User: What surface does this nanobody cover on the bacterial mRNA interferase MqsR?

Target: MEKNKPHCPLQRVKELISEGRFNMTKTATASAAALDFTEEAVMQELLALNRGEFYKSMTTYNNHKVWQDVYRHASAVGMLYVKLTVIEDVLLVSFKELKNDLS

Starting binder: QVKLQESGGGLVQPGGSLRLSCASSVPVSSSVVTGWYRQAPGKQRELVAGITGGGTTYYADSVKGRFTISRDDAKNTVFLQMNSLTTEDTAVYYCNALRYSGGRFTVYWGQGTQVTVSS

A model of the two together, with the target as the first chain:
């Protein structure tokens, strides 16, 4: 499922990150490292997200109750595909180079 | 140990301005983010503004356009310039810093400074 507005307001995402309530999946960690991002640098990029970079919110096939917010983020290393969810804390699910029509 | 000390709070009339300072015992650029939260009586603490080690700023919607966060790296100090104050801005303002070291995040908080907006 998809929707055209964030499931978690970006202000709340940044609030949680600023309190250290942040984790990364193994996939996001590996992708960020491949782009030479430290975890600290990833967090700084998430704090630099703006509302206009929001792309869509989506669920996965395996869990229709968990929404993931997707941002197309302009960074110093180029456009990034950023996907995150908030259950209690922020979980970064994807952090990778944005390629043409990436889902 | 990281120490944060707020100053600059006080009593001001609606429409007035105040400038808060947060002196840090470490360079501001060495923290992931240094920022301001506030808590009014009976309410939850809320984010006001933050500035990253790289210099990117962000603001809560309720203060955007009225408040400005900045820093002076030579003085290890972060500032919050608060303009067009209203009674809704009355709160204790806390400085915080998020740091990353040894694979762990640690959050440091100041003691707080009272801001009161009253006619």
């Amino acid at each position: 499922m998809e929707k055209n507005k964030p499931h978690c307001p970006l202000q709340r995402v940044k609030e949680l990150i600023s309190e250290g309530r942040f984790n990364m999946t193994k996939t996001a960690t590996a992708s960020a490292a491949a782009l030479d991002f430290t975890e600290e640098a990833v967090m700084q990029e998430l704090l630099a997200l703006n509302r206009g970079e929001f792309y869509k919110s989506m669920t996965t096939y395996n869990n229709h109750k968990v929404w993931q917010d997707v941002y197309r983020h302009a960074s110093a290393v180029g456009m990034l595909y950023v996907k995150l969810t908030v259950i209690e804390d922020v979980l970064l699910v994807s952090f990778k180079e944005l390629k043409n029509d990436l889902s | 140990q990281v120490k944060l000390q707020e100053s600059g709070g006080g009593l001001v009339q609606p429409g007035g301005s105040l400038r808060l300072s947060c002196a840090s015992s470490v360079p501001v650029s060495s923290s992931v983010v240094t920022g301001w939260y506030r808590q009014a009586p009976g309410k939850q603490r809320e984010l006001v503004a933050g500035i990253t080690g790289g210099g990117t700023t962000y603001y809560a919607d309720s203060v955007k356009g009225r408040f400005t966060i900045s820093r002076d790296d030579a003085k290890n100090t972060v500032f919050l310039q608060m303009n067009s104050l209203t009674t809704e801005d009355t709160a204790v303002y806390y400085c915080n810093a998020l740091r990353y070291s040894g694979g762990r995040f640690t959050v440091y908080w100041g003691q707080g400074t009272q801001v009161t907006v009253s006619s």

Expert: It covers two largely helical stretches of the target, Q11 to G20 and E39 to R51, where glutamates lie alongside the hydrophobic M43 and L47. All structures here are computed, and every effect on binding is a judgment from a model's scoring of the interface, not a measurement. Numbering is sequential along each chain, not an antibody scheme, and mutations are always the binder's.

User: What does T52Y/F105Y do?

Expert: It is far inferior to the start by the score. T52 in CDR2 rests on target Q44 and L47, and F105 in CDR3 on target E39 and M43. The variant cannot be placed reliably, and neither tyrosine can be blamed alone.

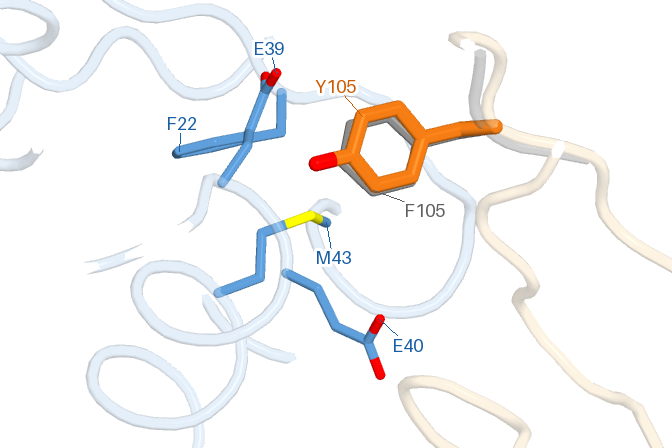
F105Y on the earlier pose, old side chain gray and new orange, with target F22, E39, E40 and M43 blue. Each close-up shows one of several predicted models, with close polar atoms joined by dashes; only those that persist from model to model count as bonds in the text.

User: And G53R?

Expert: By the score it is superior, becoming the current lead. The CDR2 glycine only grazes target Q44, whereas arginine forms a salt bridge with target E40. That pairing probably outweighs binder V33's lost packing against target S18 and L47.

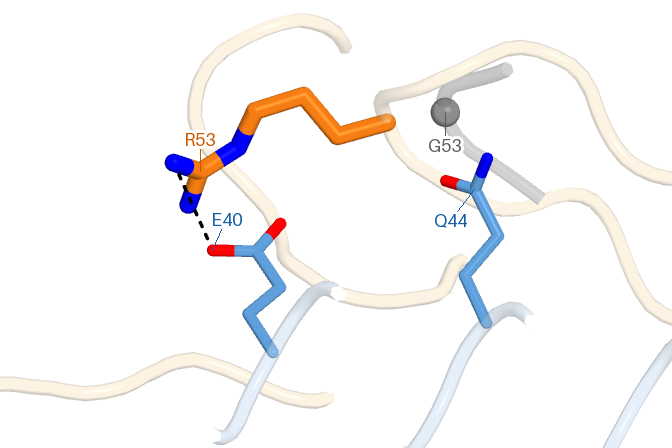
G53R with target E40 and Q44.

User: How about G54Q/N96D/L98I?

Expert: This variant scores as far inferior. In the lead, these positions lie by target Q44, S18 and G20, respectively. The binder now shifts: Q54 hydrogen-bonds to target G20 and N23, D96 pairs with target K26, and I98 meets target K26 and T29. Binder framework residue Y37 loses its packing on target E15 and E19.

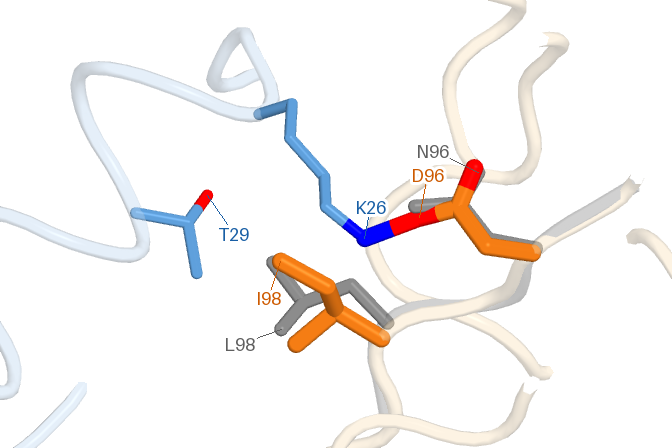
L98I/N96D with target K26 and T29, the old binder overlaid on the new pose.

User: What happens with R53Y/G54Q/L98W?

Expert: The score is far inferior, and no dependable pose emerges. Tyrosine cannot keep the salt bridge to target E40, and tryptophan may crowd the spot where CDR3's L98 meets target G20, though their effects are not separated.

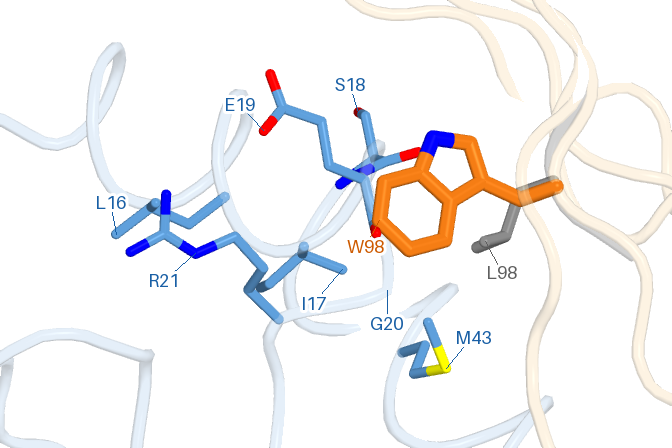
L98W on the earlier pose, with target L16 through R21 and M43.

User: What about V107K?

Expert: It is inferior by the score. Like valine, this CDR3 lysine lies against target E19, but it forms no salt bridge. Meanwhile, binder Y37 loses its contacts with target E15 and E19, a plausible source of the cost.

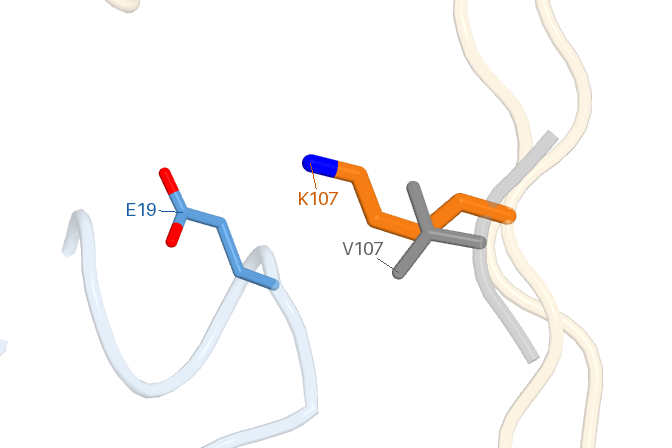
V107K with target E19.

User: How does Y58P fare?

Expert: It scores as far inferior. Y58 in CDR2 lies against target K14 and L47 and hydrogen-bonds to target S18; with proline, the binder has no reliable placement. Losing the aromatic ring, distorting the backbone, or both could be responsible.

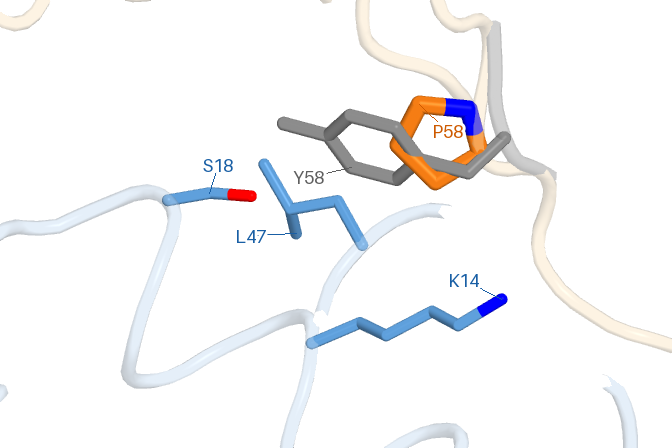
Y58P on the earlier pose, with target K14, S18 and L47.

User: And T56D?

Expert: The score rates it inferior. T56 in CDR2 sits against target A48, which aspartate hardly reaches, and binder Y58 loses its hydrogen bond to target S18. Although binder V32 and V33 gain contacts, a carboxylate probably suits this small nonpolar spot poorly.

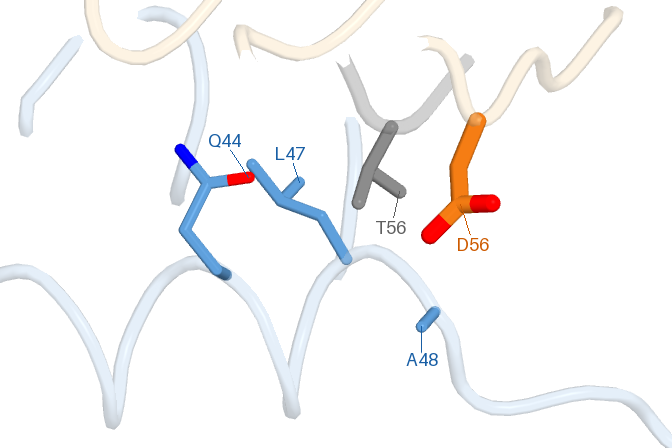
T56D with target Q44, L47 and A48.

User: What comes of G54I/Y58F?

Expert: This pair is superior by the score and joins G53R in the current lead. F58 keeps the packing on target K14 and L47 without the hydrogen bond to S18, so the hydroxyl appears dispensable. I54, like glycine, only brushes target Q44. Binder V32 gains a backbone hydrogen bond to that glutamine, and binder V33 regains target S18 and L47. Neither mutation can take sole credit.

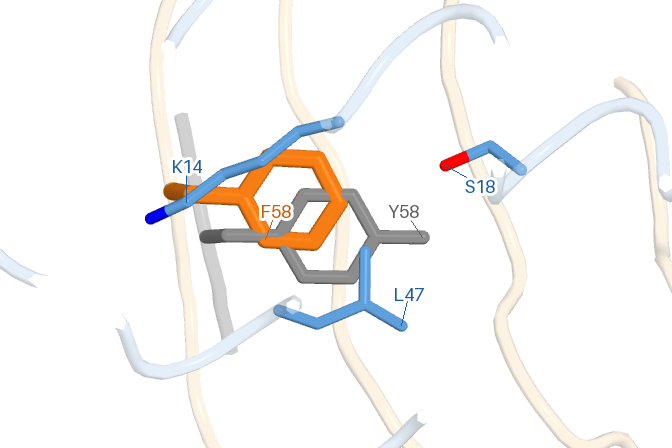
Y58F with target K14, S18 and L47.

User: What about T52R/I54R?

Expert: By the score, it is far inferior. T52's hydrogen bond to target Q44 disappears as the pose shifts, leaving R52 against target L47 and A48 and R54 without a stable partner. Arginines flanking binder R53 may concentrate too much bulk and charge in CDR2.

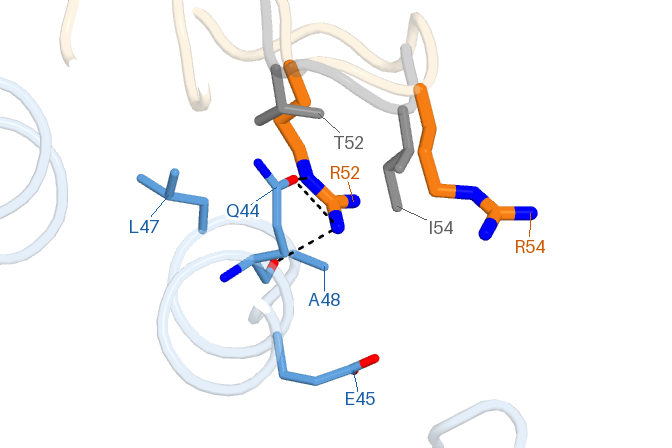
T52R/I54R with target Q44, E45, L47 and A48.

User: How does V32Q compare?

Expert: It is inferior to the current lead by the score. This CDR1 glutamine keeps valine's contacts with target E40 and Q44 and adds M43. However, binder V33 loses target S18 and L47, and binder Y37 its hydrogen bond to target E19, which may outweigh the gain.

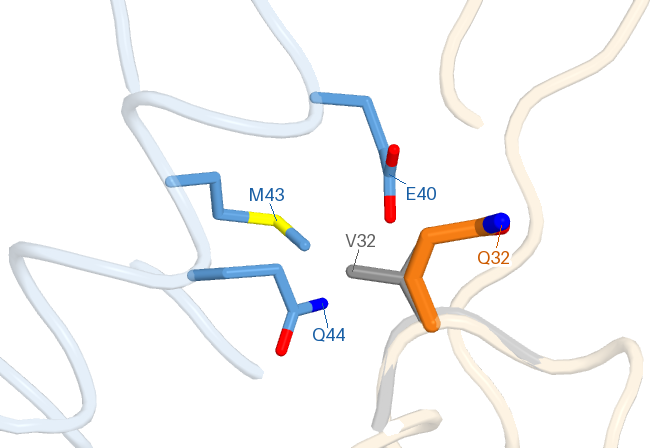
V32Q with target E40, M43 and Q44.

User: And N96S?

Expert: The score is about level, so the lead stays. N96 in CDR3 only skims target S18 and E19, and serine makes no lasting contact, suggesting that the asparagine contributes little directly.

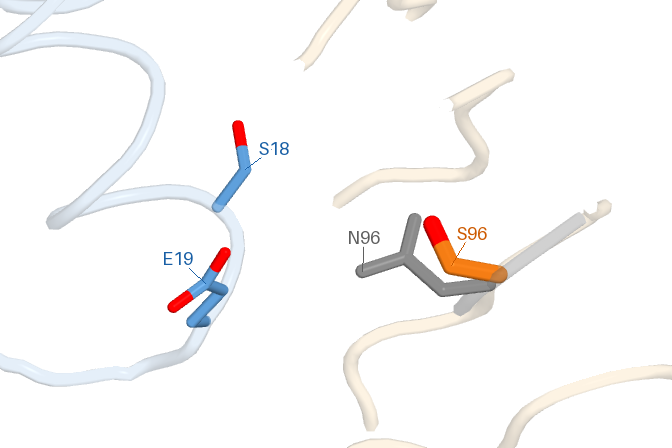
N96S with target S18 and E19.

User: What does R53E/L98F do?

Expert: It comes out far inferior by the score. The salt bridge to target E40 gives way to neighboring negative charges, while F98 keeps leucine's contacts with target S18 and G20 and adds M43. Repulsion is a plausible cause, but this variant does not isolate it.

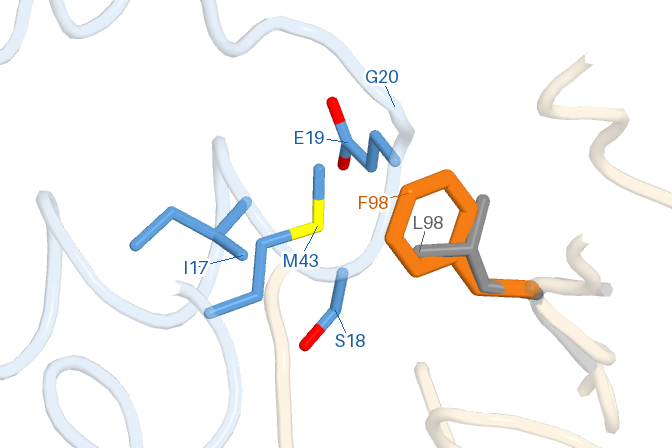
L98F with target I17 through G20 and M43.

User: How about S101L?

Expert: It scores about the same and is not carried forward. Neither serine nor leucine at this CDR3 position consistently touches the target, so the added hydrophobic surface apparently goes unused.

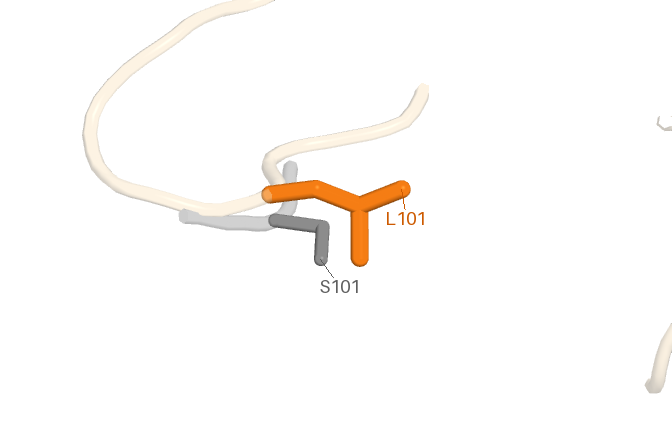
S101L, with no target residue near enough to draw.

User: What happens with F58Q/L98Q?

Expert: The variant is far inferior by the score. In the lead, F58 covers target K14 and L47, and L98 covers target S18 and G20. With polar amides at both positions, no trustworthy pose is found, perhaps because hydrophobic packing is lost.

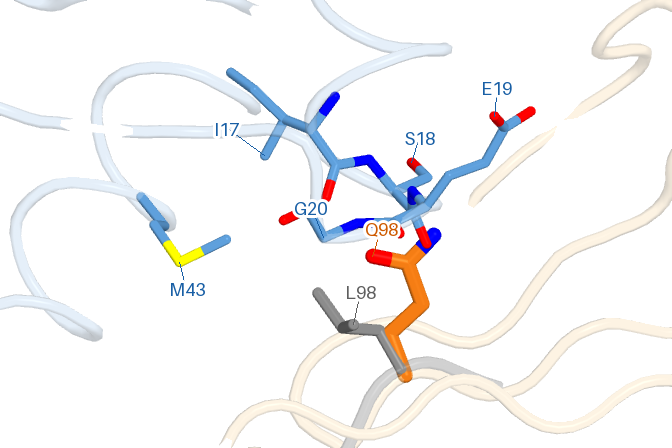
L98Q on the earlier pose, with target I17 through G20 and M43.

User: And R53F/N96L/L98V?

Expert: Its score is far inferior. F53 lies against target E40, A41 and Q44 but cannot form the salt bridge. L96 merely grazes target S18, and V98 trades target G20 for M43. Binder V33 also loses its packing, so several causes are possible.

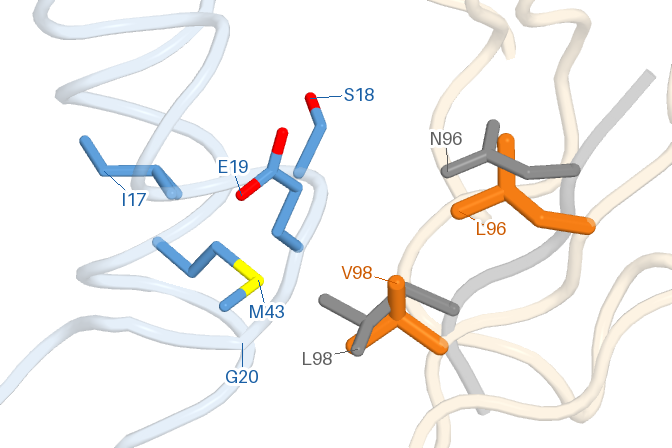
L98V/N96L with target I17 through G20 and M43.

User: How does S29T/N96S/Y100D fare?

Expert: It is superior by the score and becomes the current lead. Position 29 in CDR1 has no stable target contact before or after, and S96 gives up asparagine's glancing ones. D100 replaces a CDR3 tyrosine that is disengaged in the previous lead, placing a like charge near target E40. Binder L98 gains packing on target E19, but the contacts do not really explain the improvement.

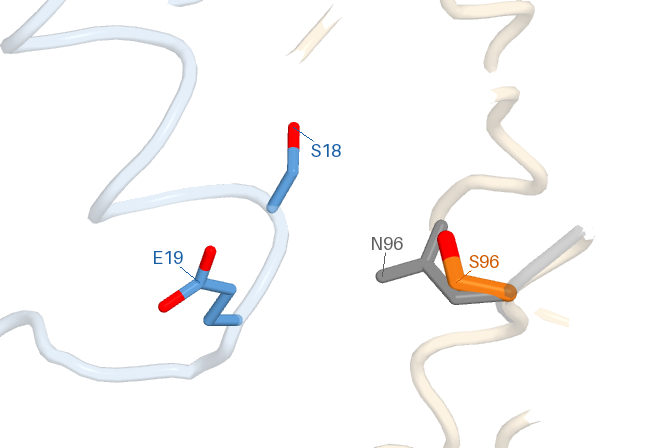
N96S with target S18 and E19.

User: What about R53S/I54R/T56S?

Expert: The score marks it far inferior, with no reliable pose. S53 lacks the charge that pairs with target E40, R54 adds charge where isoleucine brushes target Q44, and S56 drops a methyl group beside target A48. Their separate effects are unknown.

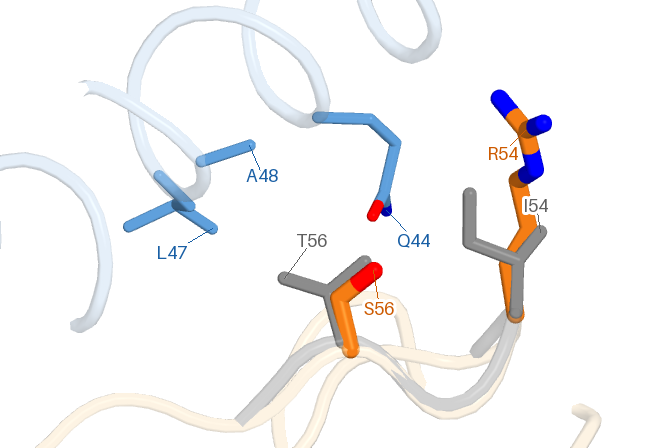
T56S/I54R on the earlier pose, with target Q44, L47 and A48.

User: Which design is best overall?

Expert: The one carrying S29T/G53R/G54I/Y58F/N96S/Y100D. It is far superior to the start by the score, and its interface is predicted with confidence.

Final binder: QVKLQESGGGLVQPGGSLRLSCASSVPVTSSVVTGWYRQAPGKQRELVAGITRIGTTFYADSVKGRFTISRDDAKNTVFLQMNSLTTEDTAVYYCSALRDSGGRFTVYWGQGTQVTVSS

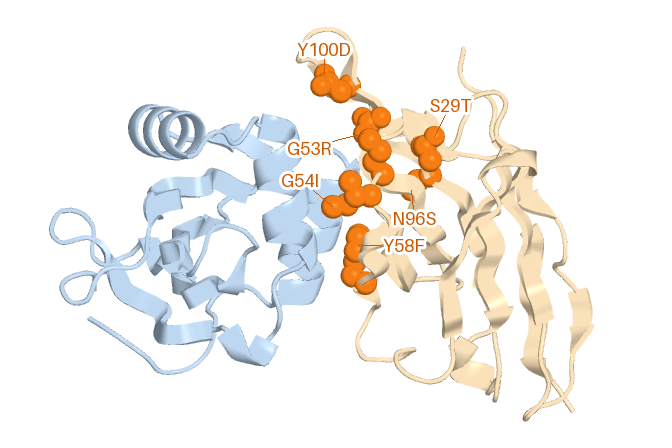
The final complex, target pale blue and binder pale orange, with side chains that differ from the start as orange spheres.

User: What does this target want from a binder?

Expert: The predictions favor arginine at binder position 53 to pair with target E40, and an aromatic ring at 58 against target K14 and L47. They also favor keeping the compact T52 and T56 along target Q44 to A48, L98 over target S18 to G20, and F105 on target E39 and M43, although the evidence at binder positions 52, 98 and 105 comes from combined mutations.

The binder's small hydrophobic V32 and V33 support this interface, as does its unmutated framework: Y37 meets target E15 and E19, binder L47 meets target E15, and D61 pairs with target R51.

The predictions disfavor proline at binder position 58, aspartate at 56, glutamine at 32, and every tested combination that replaces R53. Despite the target's glutamates, positive charge seems to help only where it finds a salt-bridge partner, so V107K and T52R/I54R are also changes to avoid.